Nanobody replacements against a MIP18 family-like protein

The target, a MIP18 family-like domain-containing protein from Aerococcaceae: MKGFKELKDADQGMHQSMQDRLNQQLAANQDQNEAYAAATHSPAFDQKEAFKPLQEVDPSLYEQVLAACQKVEDPELGLDLYNLGLIYDLLYDGRGNLWIKMTLTMPGCPLADVIFDDLSRAQKEIPAIKEVKIELVWSPAWHPERLSRYARMALGFM

The starting nanobody (VHH): QVQLQESGGGLVQAGGSLRLSCAASGSISSRNSMTWYRQAPGKQREWVATMLNNGRPYYASSVEGRFTLSRDNAKNTVYLQMNSLKPEDTAVYYCNLRDLLLFYWGQGTQVTVSS

The two are predicted to dock like this:
């Protein structure tokens, strides 16, 4: 299991600063994500060509969808998906189908299904949203630079 | 520098029980979780259960009802009580601690369930 070995090797660098340790973990995640992306197929969505960037199609609905993302937290970090920078794309077909491309802060997040269920439920509270399809993407790999200023402060990241 | 030590693995008959421990040393923030994974030979790592610092547990469907997490915050230790063990539970069990954006792994402890 490549992820286990690389993470254990980083842990053996006990004399490195905490920032160096974080950088090593992010590099290992990047390699794992790239391997995953090369092997991973997109979920099958009927009529994918009908989907366009939501912000361009319906800016008012876009704001509602973003607000709904902010109602959903990563249960381990206690911060919402929008401030964590986990939402990569919001796509809409004009007929009530929302396609969310998102990522996680580490590969193999054990609570991913909890996050996905909460996110789908929050979006369906919006009358224009009938169905929600969530695609987990690994490229580009998530990086702390994607954190909002609020999330950086909450995580002690400065 | 956080370090994790798993213990409690061993050989047990089907239907039996084992209690795994994962003890964390070092300073840990209030935004953390401790997770058990397992890996059988030739198979991908499988999530088993997660304990949040506030005591809320989550379980994979394959173990729910048979496995129980508990946490001793004074000892920074999470326990996995495994009851009604089956041969398919045979694996190396790994503890993982996520503390903010950092995560740490233990060395693993072998669980073998004989029929």
């Amino acid at each position: 299991m490549k992820g286990f070995k690389e993470l254990k090797d980083a842990d053996q660098g006990m004399h490195q600063s905490m920032q160096d340790r974080l950088n090593q973990q992010l590099a290992a995640n990047q390699d794992q994500n790239e391997a995953y992306a090369a092997a991973t197929h997109s979920p099958a969505f009927d009529q994918k060509e009908a989907f366009k960037p939501l912000q361009e199609v319906d800016p008012s609905l876009y704001e509602q969808v973003l607000a709904a993302c902010q109602k959903v937290e990563d249960p381990e970090l206690g911060l919402d998906l929008y401030n964590l920078g986990l939402i990569y794309d919001l796509l809409y077909d004009g007929r009530g189908n929302l396609w969310i491309k998102m990522t996680l802060t580490m590969p193999g997040c054990p609570l991913a299904d909890v996050i996905f269920d909460d996110l789908s439920r929050a979006q369906k509270e919006i009358p224009a949203i009938k169905e929600v399809k969530i695609e987990l993407v690994w490229s580009p790999a998530w990086h702390p630079e994607r954190l909002s200023r609020y999330a950086r402060m909450a995580l002690g990241f400065m | 520098q956080v370090q994790l030590q798993e213990s409690g693995g061993g050989l047990v008959q089907a239907g039996g029980s084992l209690r795994l421990s994962c003890a964390a040393s070092g300073s840990i923030s209030s935004r953390n979780s401790m997770t058990w994974y397992r890996q059988a030979p030739g198979k991908q790592r499988e999530w088993v259960a997660t304990m949040l610092n506030n005591g809320r547990p989550y379980y994979a469907s394959s173990v729910e009802g048979r496995f129980t997490l508990s946490r001793d915050n004074a000892k920074n230790t999470v326990y996995l009580q495994m009851n009604s063990l089956k041969p398919e539970d045979t694996a190396v069990y790994y503890c993982n601690l996520r503390d903010l954006l950092l995560f740490y792994w233990g060395q693993g402890t072998q669980v073998t369930v004989s029929s």

The site combined target loops around Glu76, Met106 and Trp142 with helical residues including Arg21, Gln25 and Leu155. The nanobody's CDR1 met Glu76 and Leu77, CDR2 lay against Pro75, Glu76, Leu111 and Val114, and CDR3 reached from Glu76 across to Arg21. Numbering is sequential along each chain, with no antibody scheme applied.

All structures and binding changes here were computed by a model assessing predicted interfaces, and none was measured. Replacements were made in the nanobody, and each mutant was compared with its parent, the best design up to that point.

1. Arg98Leu + Leu100Tyr + Leu102Phe, all in CDR3. Arg98 had formed a salt bridge with the target's Glu76, hydrogen-bonded to its Thr105 and rested on its Leu77. Leu100 had touched target Leu155, and Leu102 target Arg21 and Leu22. Predicted affinity decreased, and the parent was kept. Both aromatics retained their predecessors' partners, and the nanobody's Tyr104 gained a hydrogen bond to target Arg21, but Leu98 only leaned on Glu76. Losing both polar links at position 98 was the likeliest cost.

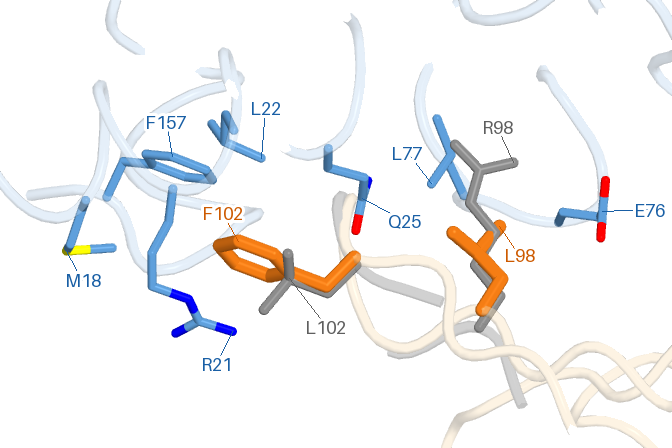
Leu102Phe and Arg98Leu near target Arg21, Leu22 and Glu76, with old side chains gray, new ones orange and target residues blue. Throughout, dashed lines are the polar contacts of just the one model drawn; only those that persist from model to model count as bonds in the text.

2. Ser33Thr + Phe103Pro. Ser33, in CDR1, had hydrogen-bonded to the target's Glu76. Phe103, in CDR3, had lain against target Gln25 and Met106, with backbone hydrogen bonds to Arg21 and Gln25. The modelled interaction got much weaker, and no reliable binding arrangement emerged. Proline lacks an amide hydrogen and restricts the backbone, so it may have disrupted those bonds, although threonine's extra methyl could also have mattered.

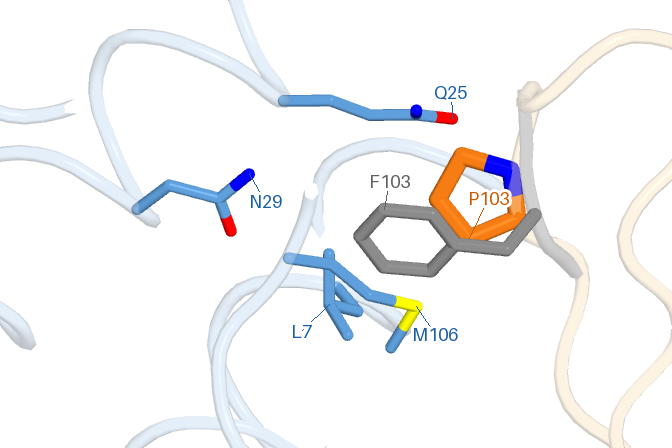
Phe103Pro beside target Gln25, Asn29 and Met106.

3. Arg31Tyr + Tyr58Met + Arg98His, one in each CDR. Arg31 had hydrogen-bonded to the backbone of target Leu77, Tyr58 had covered target Leu111 and Val114, and Arg98 had paired with target Glu76. Predicted affinity fell sharply, and the model could not place the mutant with confidence. Histidine is short and usually neutral, and methionine lacks a flat ring, so two separate contact patches may have suffered together.

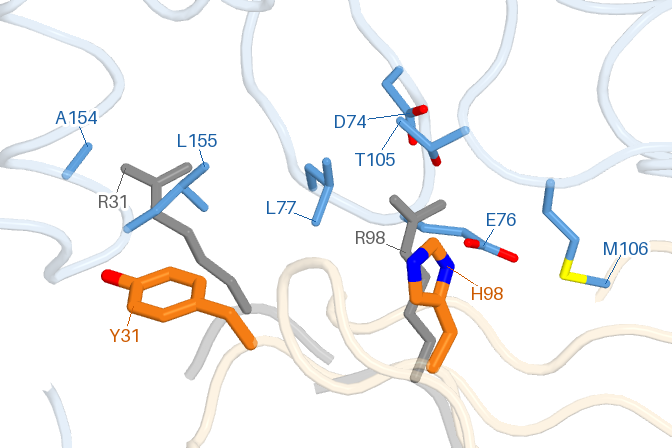
Arg98His and Arg31Tyr around target Glu76, Leu77 and Thr105.

4. Arg98Tyr + Leu101His. Arg98 had linked target Glu76 and Thr105. Leu101 had sat among the target's Trp142, Leu155 and Phe157, its backbone bonded to Gln25. The result was a far weaker modelled interaction, with the nanobody's position uncertain. A polar histidine plausibly suited that hydrophobic cluster poorly, though the replacement at 98 was not separated from it.

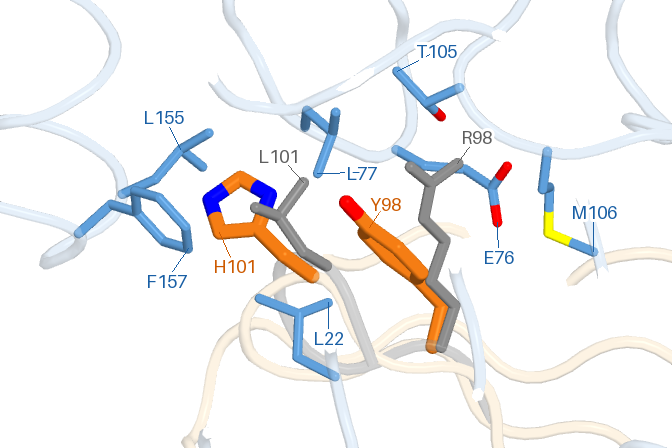
Leu101His and Arg98Tyr with target Glu76, Thr105, Leu155 and Phe157.

5. Ser33Arg + Phe103Tyr. The serine had bonded to target Glu76, and the phenylalanine had rested on target Gln25 and Met106. Predicted affinity decreased greatly, leaving no trustworthy complex to inspect. Arginine complements glutamate in charge, but may have been too long for a spot where serine already reached it. Tyrosine added only a hydroxyl and was the less likely cause.

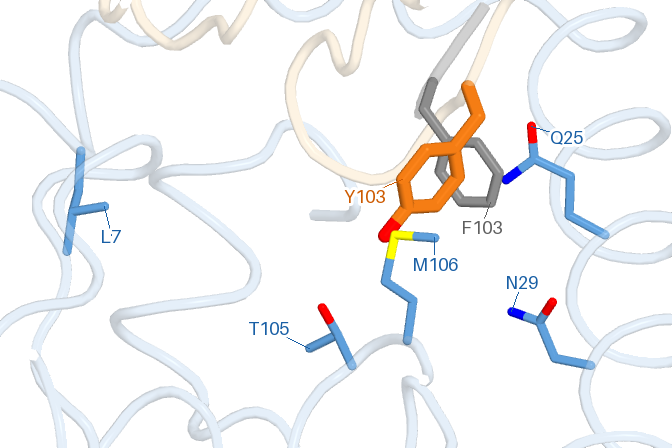
Phe103Tyr near target Gln25, Asn29 and Met106.

6. Ser33Gly + Thr50Ile + Tyr58Asn. Ser33 had bonded to target Glu76. In CDR2, Thr50 had grazed target Pro110 and Leu111, while Tyr58 had covered Leu111 and Val114. The modelled interaction became much weaker. Ile50 made contact with Glu76 and Leu111, but Gly33 hardly reached Glu76, Asn58 only brushed Val114, and the nanobody's Leu52 lost its contact with Glu76. The added packing apparently could not repay a lost hydrogen bond and a lost aromatic surface.

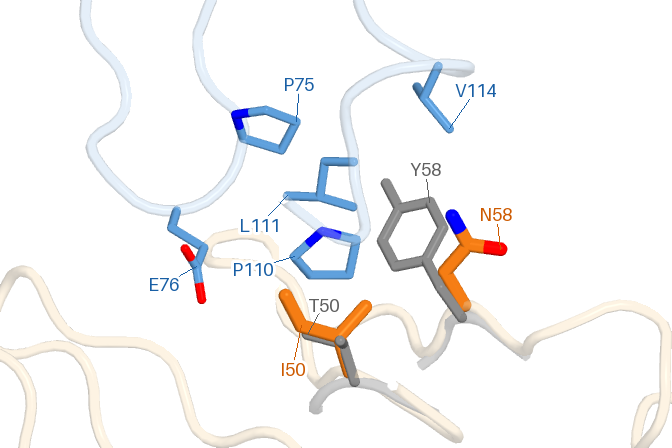
Thr50Ile and Tyr58Asn facing target Glu76, Leu111 and Val114.

7. Arg98Lys + Leu101Arg. Arg98 had engaged target Glu76, Leu77 and Thr105, and Leu101 the target's hydrophobic cluster around Trp142. A large decrease in predicted affinity followed, without a dependable structure. Burying arginine's charge among nonpolar side chains was probably costly. Lysine kept the charge at 98 but may not have bridged both polar partners.

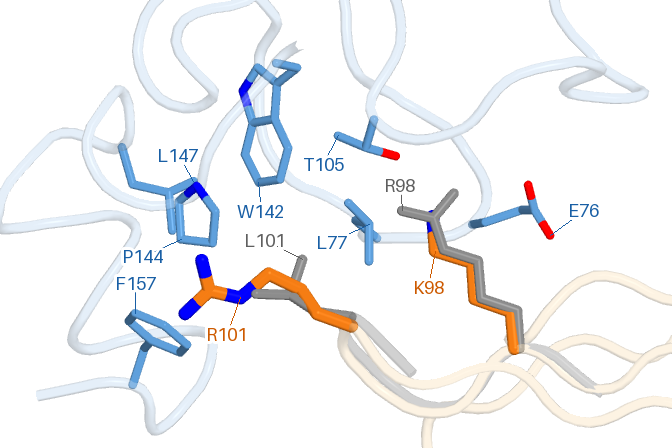
Arg98Lys and Leu101Arg near target Glu76, Thr105, Trp142 and Phe157.

8. Arg31Lys + Arg98Tyr + Phe103Ile. The arginines had bonded to the target's Leu77 backbone and to its Glu76 and Thr105, respectively, while Phe103 had lain on its Gln25 and Met106. Predicted affinity was essentially unchanged, so the parent stayed. Lys31 scarcely met Glu76. Tyr98 kept the Thr105 hydrogen bond and pressed against Glu76, Leu77 and Met106. Ile103 held both packing partners and the backbone bond to Gln25. Elsewhere, the nanobody's Leu101 gained contact with target Thr105, and its Tyr104 bonded to target Arg21. The salt bridge was thus dispensable in this combination, which pointed toward His101 as the main problem in mutant 4.

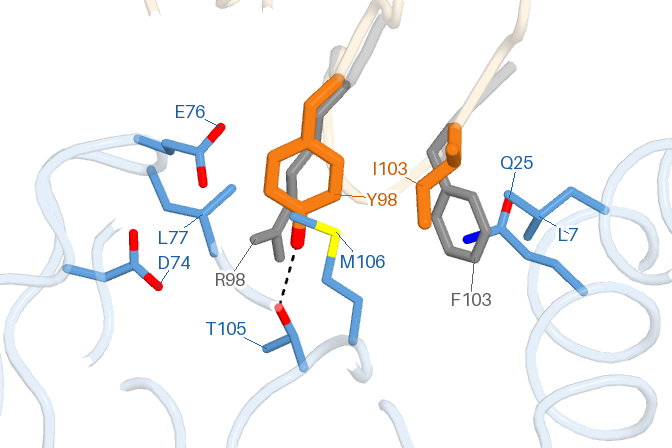
Arg98Tyr and Phe103Ile with target Gln25, Glu76, Thr105 and Met106.

9. Thr35Ile + Leu101Ile. Thr35, in CDR1, had made no lasting target contact, whereas Leu101 had nestled against target Trp142, Leu155 and Phe157. The modelled interaction weakened greatly, and the mutant's placement was unreliable. Isoleucine is comparably hydrophobic but branches nearer the backbone, so shape may have mattered at 101. Ile35 might instead have disturbed the nanobody's own packing.

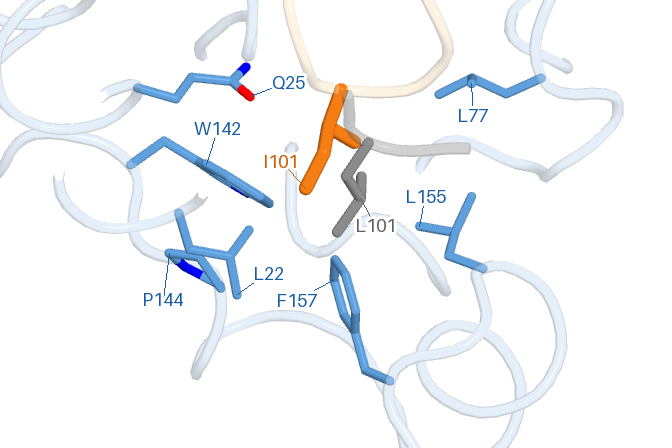
Leu101Ile among target Trp142, Leu155 and Phe157.

10. Arg31Ile + Leu100Gly + Phe103Tyr. Arg31 had bonded to the target's Leu77 backbone, Leu100 had touched its Leu155, and Phe103 had rested on its Gln25 and Met106. Predicted affinity increased, and this mutant became the parent. The nanobody shifted on the site. Ile31 made no persistent contact and Gly100 just grazed Leu77, while Tyr103 kept both packing partners and added a hydrogen bond to target Asn29. The nanobody's Asn32 now bonded to the Glu76 backbone, and its Tyr37 and Trp105 met target Met106, although Arg98 left Leu77. Glycine's flexibility may have let CDR3 resettle, but no replacement was isolated. The tolerance of Tyr103 here strengthened the case against Arg33 in mutant 5.

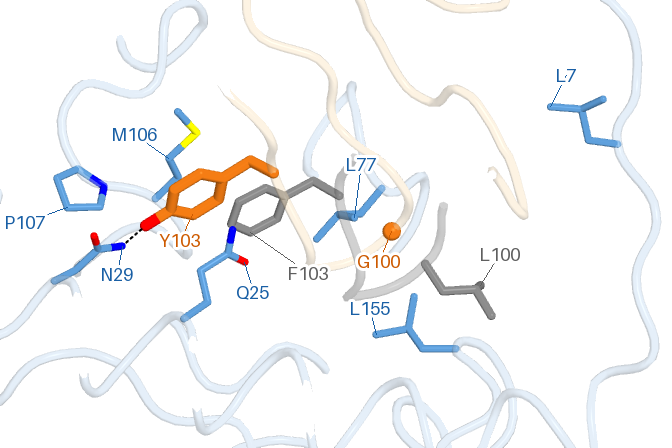
Phe103Tyr and Leu100Gly near target Gln25, Asn29, Leu77 and Met106.

11. Leu52Glu + Asn53Ser, both in CDR2. In the new parent, Leu52 had lain against target Pro75, Glu76 and Leu111, and Asn53 had no regular partner. The modelled interaction got far weaker, and the model found no convincing complex. Glu52 would have removed nonpolar packing and put a negative charge beside Glu76, both plausible penalties.

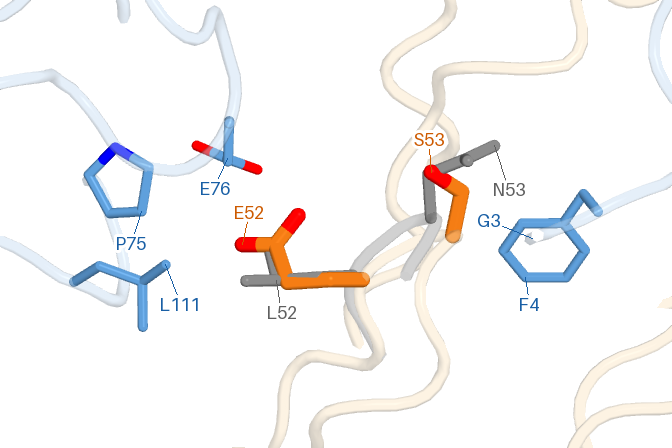
Leu52Glu and Asn53Ser with target Pro75, Glu76 and Leu111.

12. Leu52Phe + Tyr104Glu. Leu52 had contacted target Pro75, Glu76 and Leu111, and Tyr104, in CDR3, had hydrogen-bonded to target Arg21. Predicted affinity dropped steeply. Yet Phe52 kept all three partners, Glu104 formed a salt bridge with Arg21, and the nanobody's Asn32 gained packing against Glu76. These contacts did not explain the decrease.

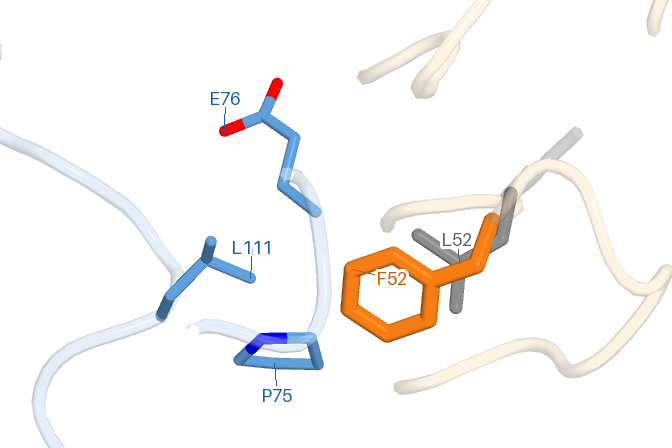
Leu52Phe against target Pro75, Glu76 and Leu111.

13. Pro57Thr + Leu101Phe. Pro57, in CDR2, had made no sustained target contact. Leu101, in this parent, had touched target Leu22, Trp142, Leu155 and Phe157. The modelled interaction got stronger, and the mutant was carried forward as the parent. The nanobody moved again, with Phe101 against target Thr105, Trp142 and Leu155, and Thr57 still without a partner. Arg98 regained target Leu77. However, Tyr37 left target Met106, Leu102 left target Arg21 and Leu22, and framework Arg45 came near the like-charged Arg21. The larger nonpolar ring probably suited the cluster, though removing the proline could have helped indirectly.

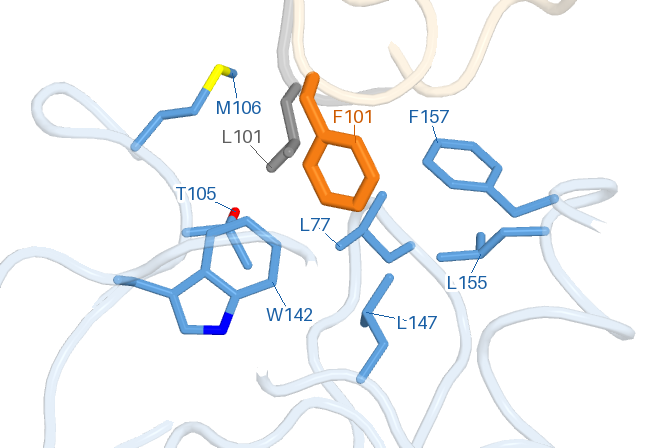
Leu101Phe with target Thr105, Trp142 and Leu155.

14. Asn32Lys + Tyr58Arg + Tyr103Phe. Asn32 had bonded to the backbone of target Glu76, Tyr58 had covered target Leu111 and Val114, and Tyr103 by now rested only on target Met106. Predicted affinity decreased sharply, and the predicted arrangement was doubtful. Phenylalanine had served at 103 earlier, so the likelier causes were a lost backbone bond at 32 and a charge on the hydrophobic patch at 58.

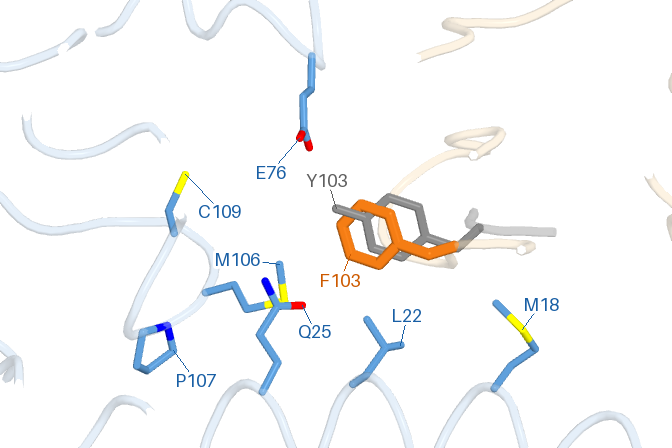
Tyr103Phe near target Gln25, Met106 and Pro107.

15. Leu52Met + Tyr103Glu. Leu52 had touched target Pro75 and Glu76, and Tyr103 target Met106. The modelled interaction was much weaker, with no well-defined placement, and the parent was retained. A carboxylate was probably a poor partner for methionine, although every mutant altering Leu52 had also fared badly.

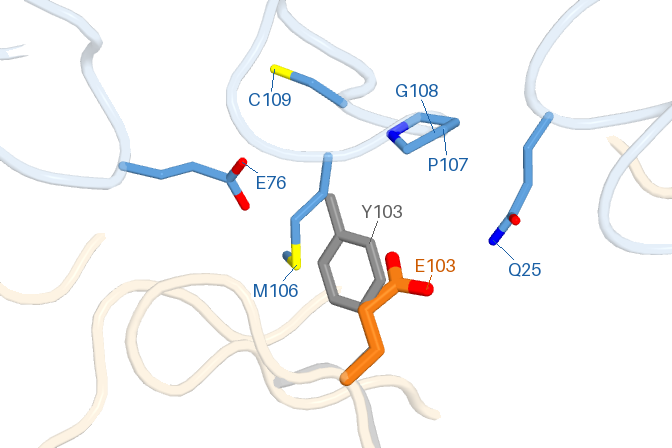
Tyr103Glu near target Glu76, Met106 and Pro107.

The best design was mutant 13, carrying Arg31Ile + Pro57Thr + Leu100Gly + Leu101Phe + Tyr103 in place of Phe103. Its interface was confidently modelled, and its predicted affinity was far higher than the starting nanobody's.

Its sequence: QVQLQESGGGLVQAGGSLRLSCAASGSISSINSMTWYRQAPGKQREWVATMLNNGRTYYASSVEGRFTLSRDNAKNTVYLQMNSLKPEDTAVYYCNLRDGFLYYWGQGTQVTVSS

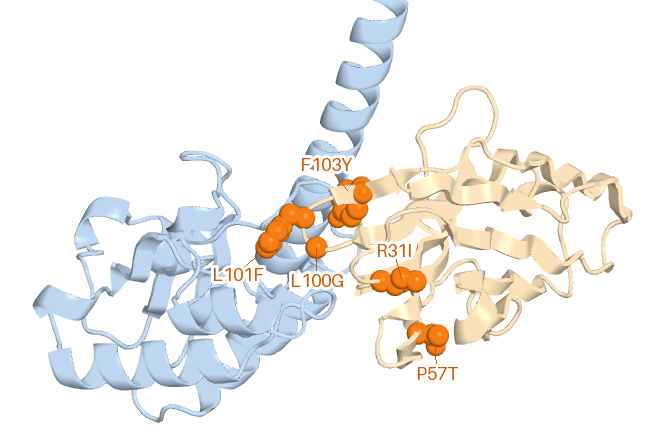
The whole final complex, with the target pale blue, the nanobody pale orange and side chains that differ from the start as orange spheres.

The predictions favored a binder that surrounded the target's Glu76 with polar partners and covered the nonpolar patches nearby. Since replacements always came in groups, each positional preference remained an inference. Around Glu76, the favored set was Asn32 for the backbone, a small hydroxyl-bearing Ser33, and Arg98, which also bonded to target Thr105. Tyrosine was a workable alternative at 98 in one combination.

For packing, the predictions favored Phe101 against target Trp142 and Leu155, and a bulky uncharged residue at 103, tyrosine in the best design, against target Met106. They also favored keeping Leu52 on target Pro75 and Tyr58 on target Leu111 and Val114. Framework Trp47 on target Pro110 and Tyr37, bonded to the target's Gly108 backbone, completed the interface but were never varied. Positions 31 and 100 needed no firm side-chain contact.

The models disfavored mutants with polar, charged or β-branched residues at 101, proline or glutamate at 103, or any of the replacements tried at 33, 52 and 58. Even a new salt bridge to target Arg21 did not ensure higher predicted affinity.